# Side-chain replacements in a minibinder against a DUF4258 protein

The target is a DUF4258 domain-containing protein from Candidatus Woesearchaeota.

Target sequence: MSLRDKILGSEHVRERMEQRNISEKDIDAALNGEEISLDNGSTLRVGEVGDRHPSVVGDDITDYTVFNMTHKELVRYKRKHGAK

Starting binder: SAVEEFFRLFRESPEAGAKYVEEVLERASKESIEEVIEALKQFANSLDEAEKINPTYAMDFRFTVADYLRESGLKKDKKYKKAYDEIDDLIFGR

Backbone model:
Amino acid sequence: MSLRDKILGSEHVRERMEQRNISEKDIDAALNGEEISLDNGSTLRVGEVGDRHPSVVGDDITDYTVFNMTHKELVRYKRKHGAK
Amino acid sequence: SAVEEFFRLFRESPEAGAKYVEEVLERASKESIEEVIEALKQFANSLDEAEKINPTYAMDFRFTVADYLRESGLKKDKKYKKAYDEIDDLIFGR
């Protein structure tokens, strides 16, 4: 089962996609985007669709979630968490 | 408190914690803007601790709080602009 299939098969992810107006195309953008490692070994994947950064975070252990960031929010997140 | 109940749920089921935050904020919005401000402050102050428990769902929690802050109307109201800035700084840092 591909990573994409695992993410899009998650009931929580589907709920957040609907609530946050995130399409499957947005998920594809995130999966092809910048990868940022979290302290627990999970990966945050950040896409770019126009002025939005649709993002996916998680792994098989923590499950997955999805959200949008603005460019400003992405910059501030990286600064707060010391991301490269 | 709402924060104590959030953490009890979040440790057992991060999804349950996330839904509880939404429920608390929705209920507060039916009461008053002051109730929304207090709930947002309490949850925003809890974000860093939530990261220590589950970094993945703490991101979900962070953006749930951010979404409710953006939809609150606080930024556009001079009476509440200071509260908006304070909560925004708790969520993202300045």

The structures and binding outcomes here are all predictions, with no experimental measurements behind them.

## D67→I + G93→S

Against the starting binder, our first working design, D67→I + G93→S likely loses on binding. In binder helix 4, isoleucine still touches target R20 but cannot make the aspartate's salt bridge. In the binder's tail, serine gives up the glycine's backbone hydrogen bond to target R76 and only grazes K80. Binder helix 3 also loses its polar links to target K80 and H81. Either replacement could be responsible.

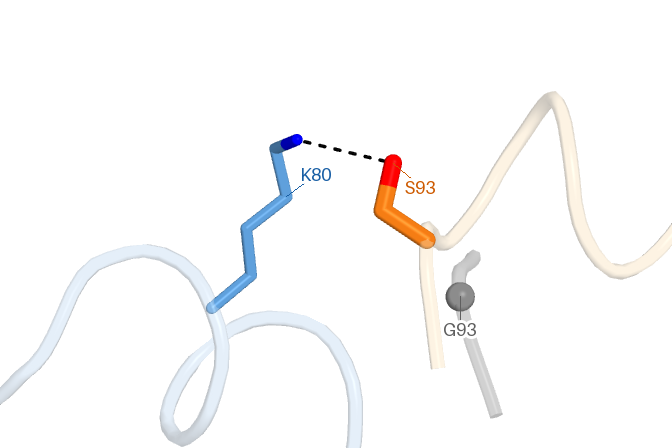
Binder G93→S beside target K80, with the old side chain in gray, the new one in orange and target residues in blue. The close-ups each come from a single predicted structure, whose polar contacts are dashed; a bond that most other predictions lack is treated as absent in the text.

## D60→E + G93→A

With D60→E + G93→A, binding would probably be compromised. Binder D60, in helix 4, forms salt bridges with target R16 and R20 and hydrogen bonds with H12 and T65. The longer glutamate keeps these but drops a backbone hydrogen bond with R20. Alanine at binder position 93, like serine, loses the bond to target R76, so giving up glycine may be a shared cost.

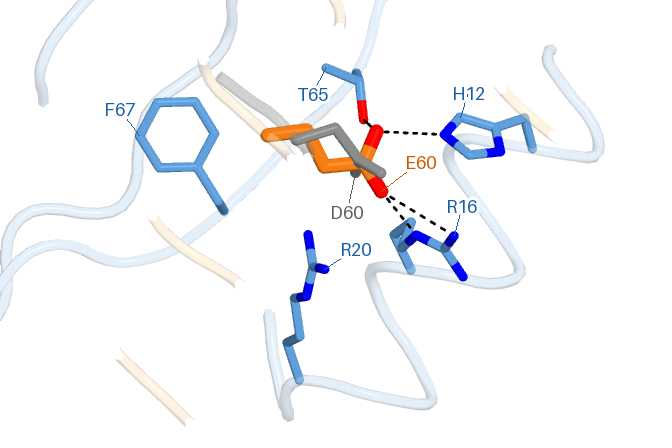
Binder D60→E among target H12, R16, R20, T65 and F67.

## D60→S + F92→Q

The D60→S + F92→Q variant is predicted to perform far worse than the working design. It removes both the charge facing target R16 and R20 and the helix 5 ring that rests against target E73 and R76. Both losses could matter, but the binder cannot be placed reliably, so there are no new contacts to interpret.

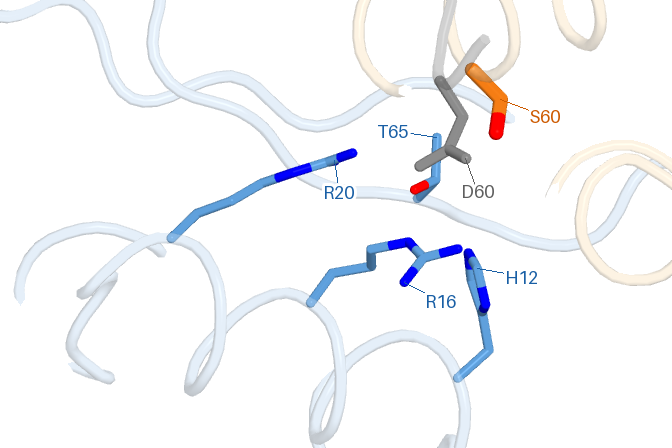
Binder D60→S with target H12, R16, R20 and T65.

## F92→E + R94→D

For F92→E + R94→D, binding is expected to fall. Both new carboxylates, near the binder's C terminus, form salt bridges with target R76. However, binder E92 also puts negative charge beside target E73, where the ring used to lie. The added ion pairs may not repay that repulsion and the lost aromatic surface.

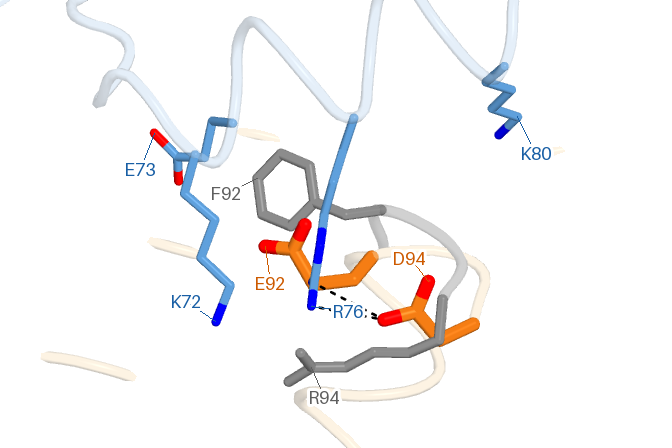
Binder F92→E + R94→D near target K72, E73, R76 and K80.

## D60→N + F92→K

Against the working design, D60→N + F92→K likely loses by a wide margin. Binder N60 hydrogen-bonds to target R16 and T65, but a neutral amide cannot sustain the salt bridges to R16 and R20. Binder K92 trades the ring's packing for a backbone hydrogen bond to target R76. Both variants that neutralize D60 fare very badly, which suggests its charge matters, although both also remove F92.

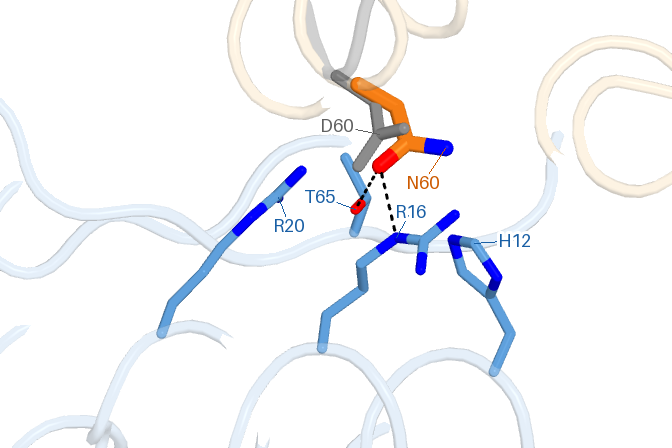
Binder D60→N facing target H12, R16, R20 and T65.

## D67→T

With D67→T, binding would probably be about the same, and the working design keeps D67. Threonine gives up the helix 4 salt bridge to target R20, while binder E22 picks one up with that arginine, perhaps compensating. This tolerance hints that the earlier D67→I + G93→S result involves more than the missing charge.

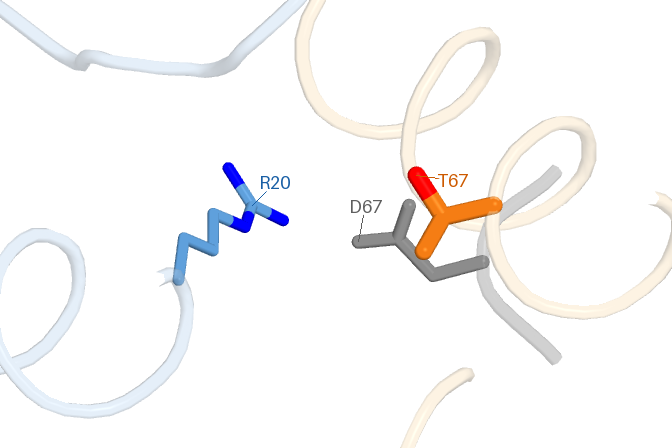
Binder D67→T beside target R20.

## R70→I

The R70→I variant is predicted to perform worse than the working design. Binder R70 reaches from helix 4 to form a salt bridge with target E73, whereas the shorter, uncharged isoleucine finds no lasting partner. Losing that pair is the simplest explanation, though the link from binder K19 to target E15 goes too.

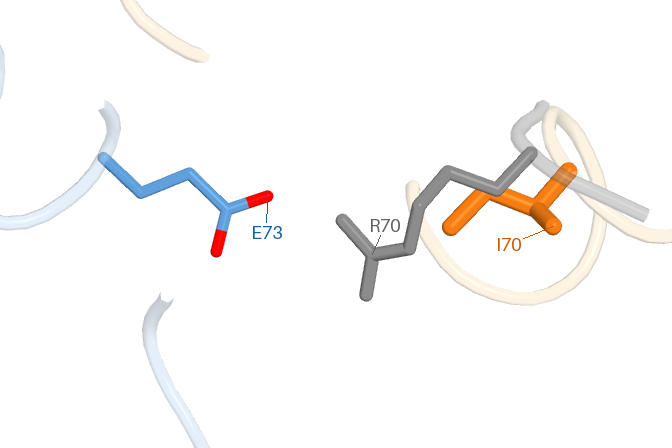
Binder R70→I with target E73.

## D89→W

For D89→W, binding is expected to hold, and the replacement is not kept. Binder D89, in helix 5, only brushes target R76, and tryptophan makes no persistent contact. A large ring presumably adds little without a surface to settle against.

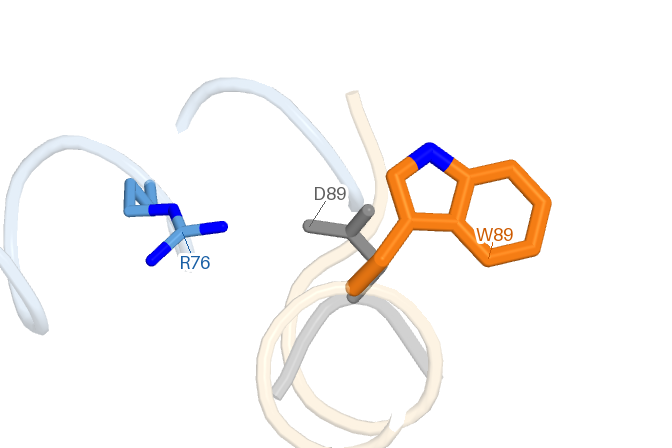
Binder D89→W near target R76.

## T56→D

Against the working design, T56→D likely loses heavily on binding. Binder T56, early in helix 4, lies against target V57, G58 and T62 and hydrogen-bonds to S42 and T62. Aspartate keeps those bonds and adds one to target N40, but packs less, and the binder shifts, separating its D60 from target H12. Partly burying a charge here may cost more than hydrogen bonding returns.

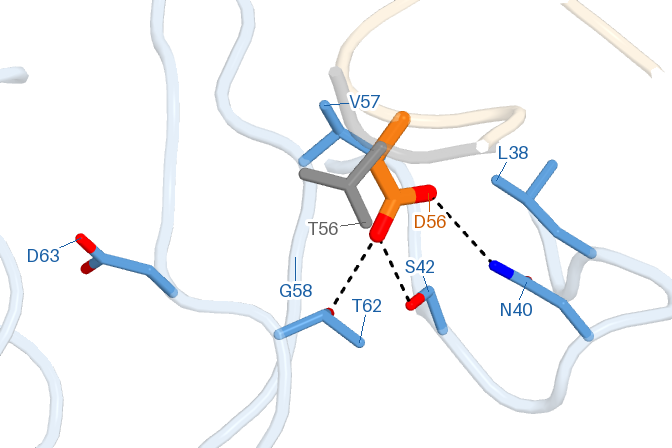
Binder T56→D among target N40, S42, V57, G58 and T62.

## T56→V

With T56→V, binding would probably be greatly improved, and this becomes the working design. Valine has threonine's branched shape with a methyl in place of the hydroxyl. It gives up the hydrogen bonds and nestles against target V57, G58, D59, D63 and Y64, suggesting that this site prefers a compact nonpolar group with no bound water to strip off. Nearby, binder N54 gains a hydrogen bond to target D63, and binder E51 switches from target H81 to N40.

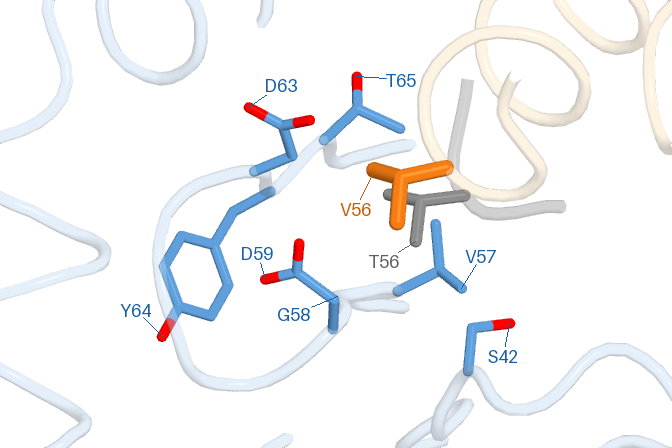
Binder T56→V among target V57, G58, D59, D63 and Y64.

## F63→M + R94→Q

The F63→M + R94→Q variant is predicted to perform better than the working design, and both replacements carry forward. In helix 4, phenylalanine contacts target F67 and M69, while the more flexible methionine rests on F67. In the tail, glutamine preserves the backbone hydrogen bond to target R79 and removes a positive charge near a basic stretch. Binder R62 also no longer crowds target K80. Reduced repulsion is plausible, but the two contributions cannot be separated.

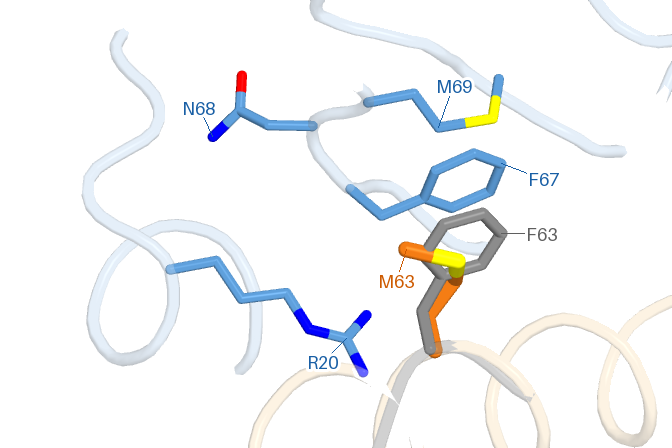
Binder F63→M with target R20, F67, N68 and M69.

## I91→L

For I91→L, binding is expected to hold, so the working design is unchanged. Neither isomer makes steady contact with the target from this helix 5 position. Binder M63 gains a contact with target M69, without evident benefit.

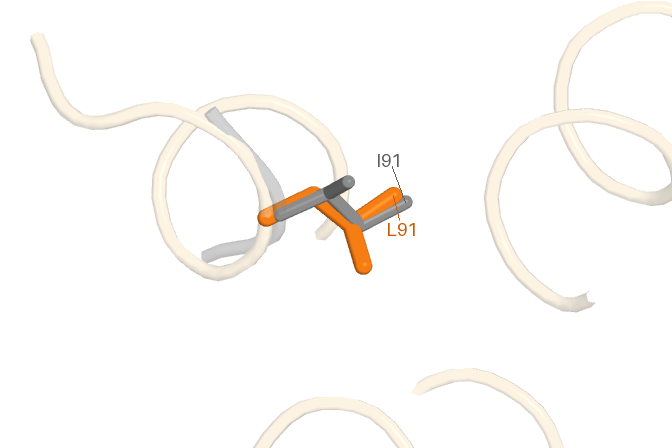
Binder I91→L, with no target residue close enough to draw.

## Y57→R + R70→F

Against the working design, Y57→R + R70→F likely loses on binding. Binder R57 keeps the tyrosine's packing with target H12 and D63 and adds a salt bridge to D63, but binder N54 loses its bond to that aspartate. Further along helix 4, F70 abandons the salt bridge to target E73. The parallel with R70→I makes F70 the likelier cause, without clearing R57.

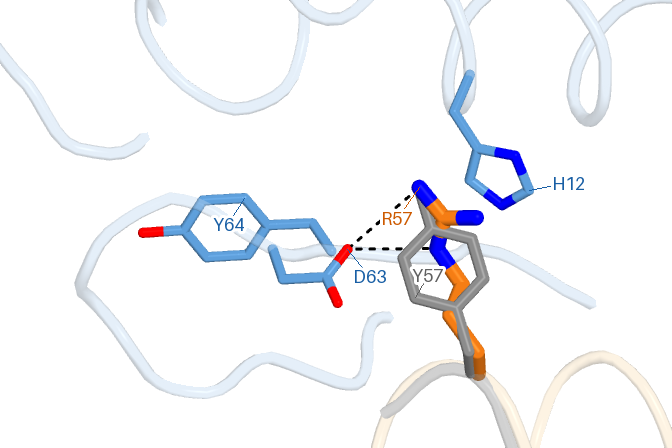
Binder Y57→R beside target H12, D63 and Y64.

## A16→K + I33→L

With A16→K + I33→L, binding would probably be unaffected, and neither replacement is kept. These positions lie in binder helices 2 and 3 and have no regular contact with the target before or after, which fits the neutral result.

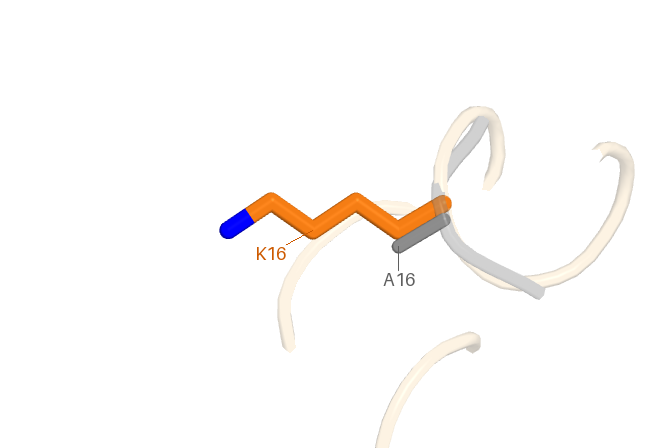
Binder A16→K, with no target residue within drawing range.

## N54→W

The N54→W variant is predicted to perform on par with the working design and is set aside. In the loop before binder helix 4, tryptophan replaces a hydrogen bond to target D63 with only a glancing touch. That bond seems dispensable, though a new main-chain bond between binder F92 and target Y77 may offset its loss.

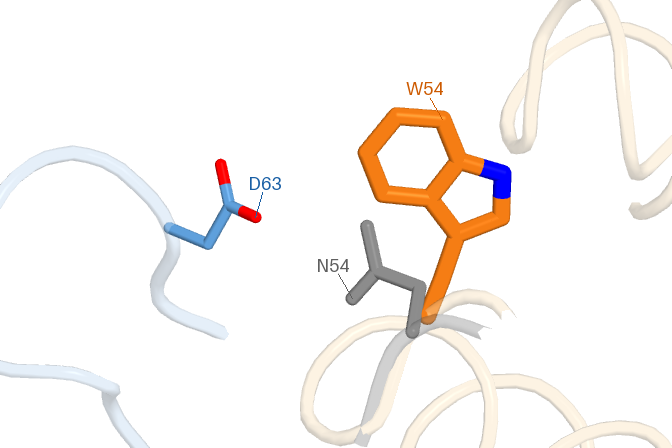
Binder N54→W next to target D63.

## D88→W

For D88→W, binding is expected to stay level, and D88 remains. This helix 5 aspartate holds target R76 through a salt bridge and a backbone hydrogen bond. Tryptophan instead lies across target K72, E73 and R76, while binder F92 loses its contact with R76. It looks like an even exchange of polar bonding for packing.

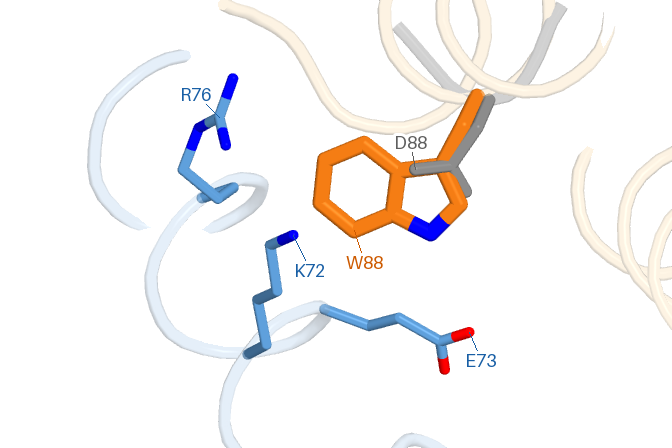
Binder D88→W with target K72, E73 and R76.

## N54→Y + V56→N

Against the working design, N54→Y + V56→N likely loses badly on binding. Binder Y54 drops the hydrogen bond to target D63. Binder N56 bonds to target T62, as threonine does, but lacks valine's packing with D59, D63 and Y64. Since position 54 tolerates tryptophan, the return of a polar group at 56 is the more probable cause.

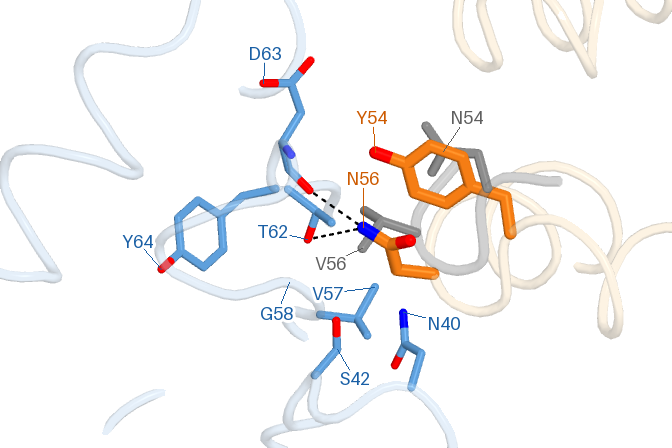
Binder N54→Y + V56→N near target V57, G58, T62, D63 and Y64.

## E22→D + I91→L

With E22→D + I91→L, binding would probably improve, and both enter the working design. The shorter acid in helix 2 keeps the salt bridge to target R16, and L91 still has no steady partner. Along helix 2, binder E15 now touches target H12 and binder K19 pairs with target E15, although the two E15 carboxylates also draw close. Because I91→L alone is neutral, the gain probably comes from D22, perhaps by seating this helix better, or from the combination.

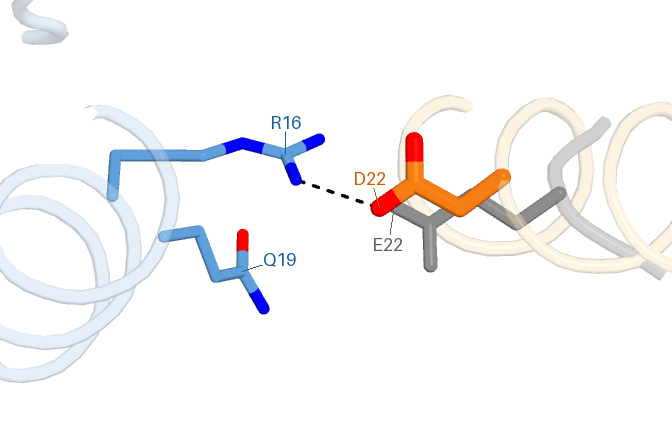
Binder E22→D beside target R16 and Q19.

## D22→N + F92→V

The D22→N + F92→V variant is predicted to perform worse than the working design. Binder N22 reduces the salt bridge with target R16 to a hydrogen bond. The small V92 touches target R76 but no longer reaches E73 or Y77, and the binder's tail loses its backbone bonds to target R76 and R79. Either site could account for the decline.

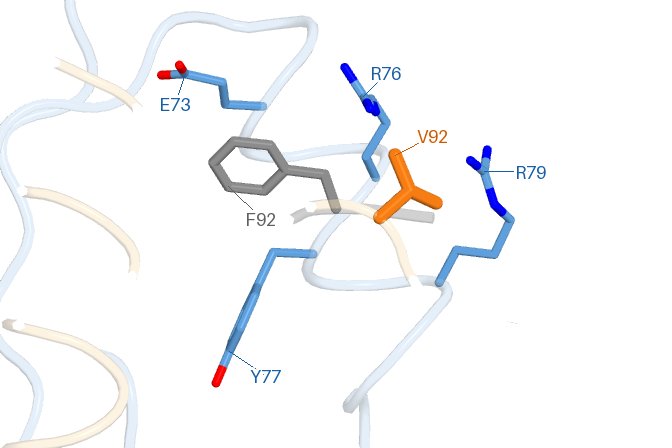
Binder F92→V with target E73, R76, Y77 and R79.

## The final design and what the target favors

The best design carries E22→D + T56→V + F63→M + I91→L + R94→Q. It is predicted to bind far better than the starting binder, with a confidently modelled interface.

Final sequence: SAVEEFFRLFRESPEAGAKYVDEVLERASKESIEEVIEALKQFANSLDEAEKINPVYAMDFRMTVADYLRESGLKKDKKYKKAYDEIDDLLFGQ

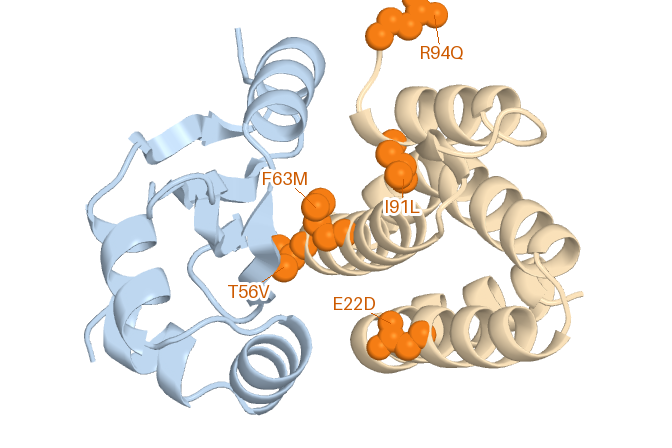
The final complex, with the target in pale blue, the binder in pale orange and side chains that differ from the start as orange spheres.

The predictions favor an interface built on binder helix 4. The clearest preference is for a compact nonpolar side chain, valine, at binder position 56, against target V57, G58 and Y64. Binder M59 and M63 continue the nonpolar surface over target F67. Around it, the favored designs match charge with charge: aspartate at binder 60 for target R16 and R20, aspartate at binder 22 for target R16, and arginine at binder 70 for target E73.

At the binder's C terminus, they keep an aromatic F92 against target E73, R76 and Y77, followed by glycine and a neutral glutamine. The evidence for these, as for binder positions 22, 60 and 63, comes from paired replacements and is less certain.

The predictions argue against a polar or charged group at binder 56, a neutral one at 60 and a hydrophobic one at 70. They give no reward for tryptophan at binder 54, 88 or 89, and they disfavor new hydrogen bonds or salt bridges that come at the expense of packing at 56 or 92.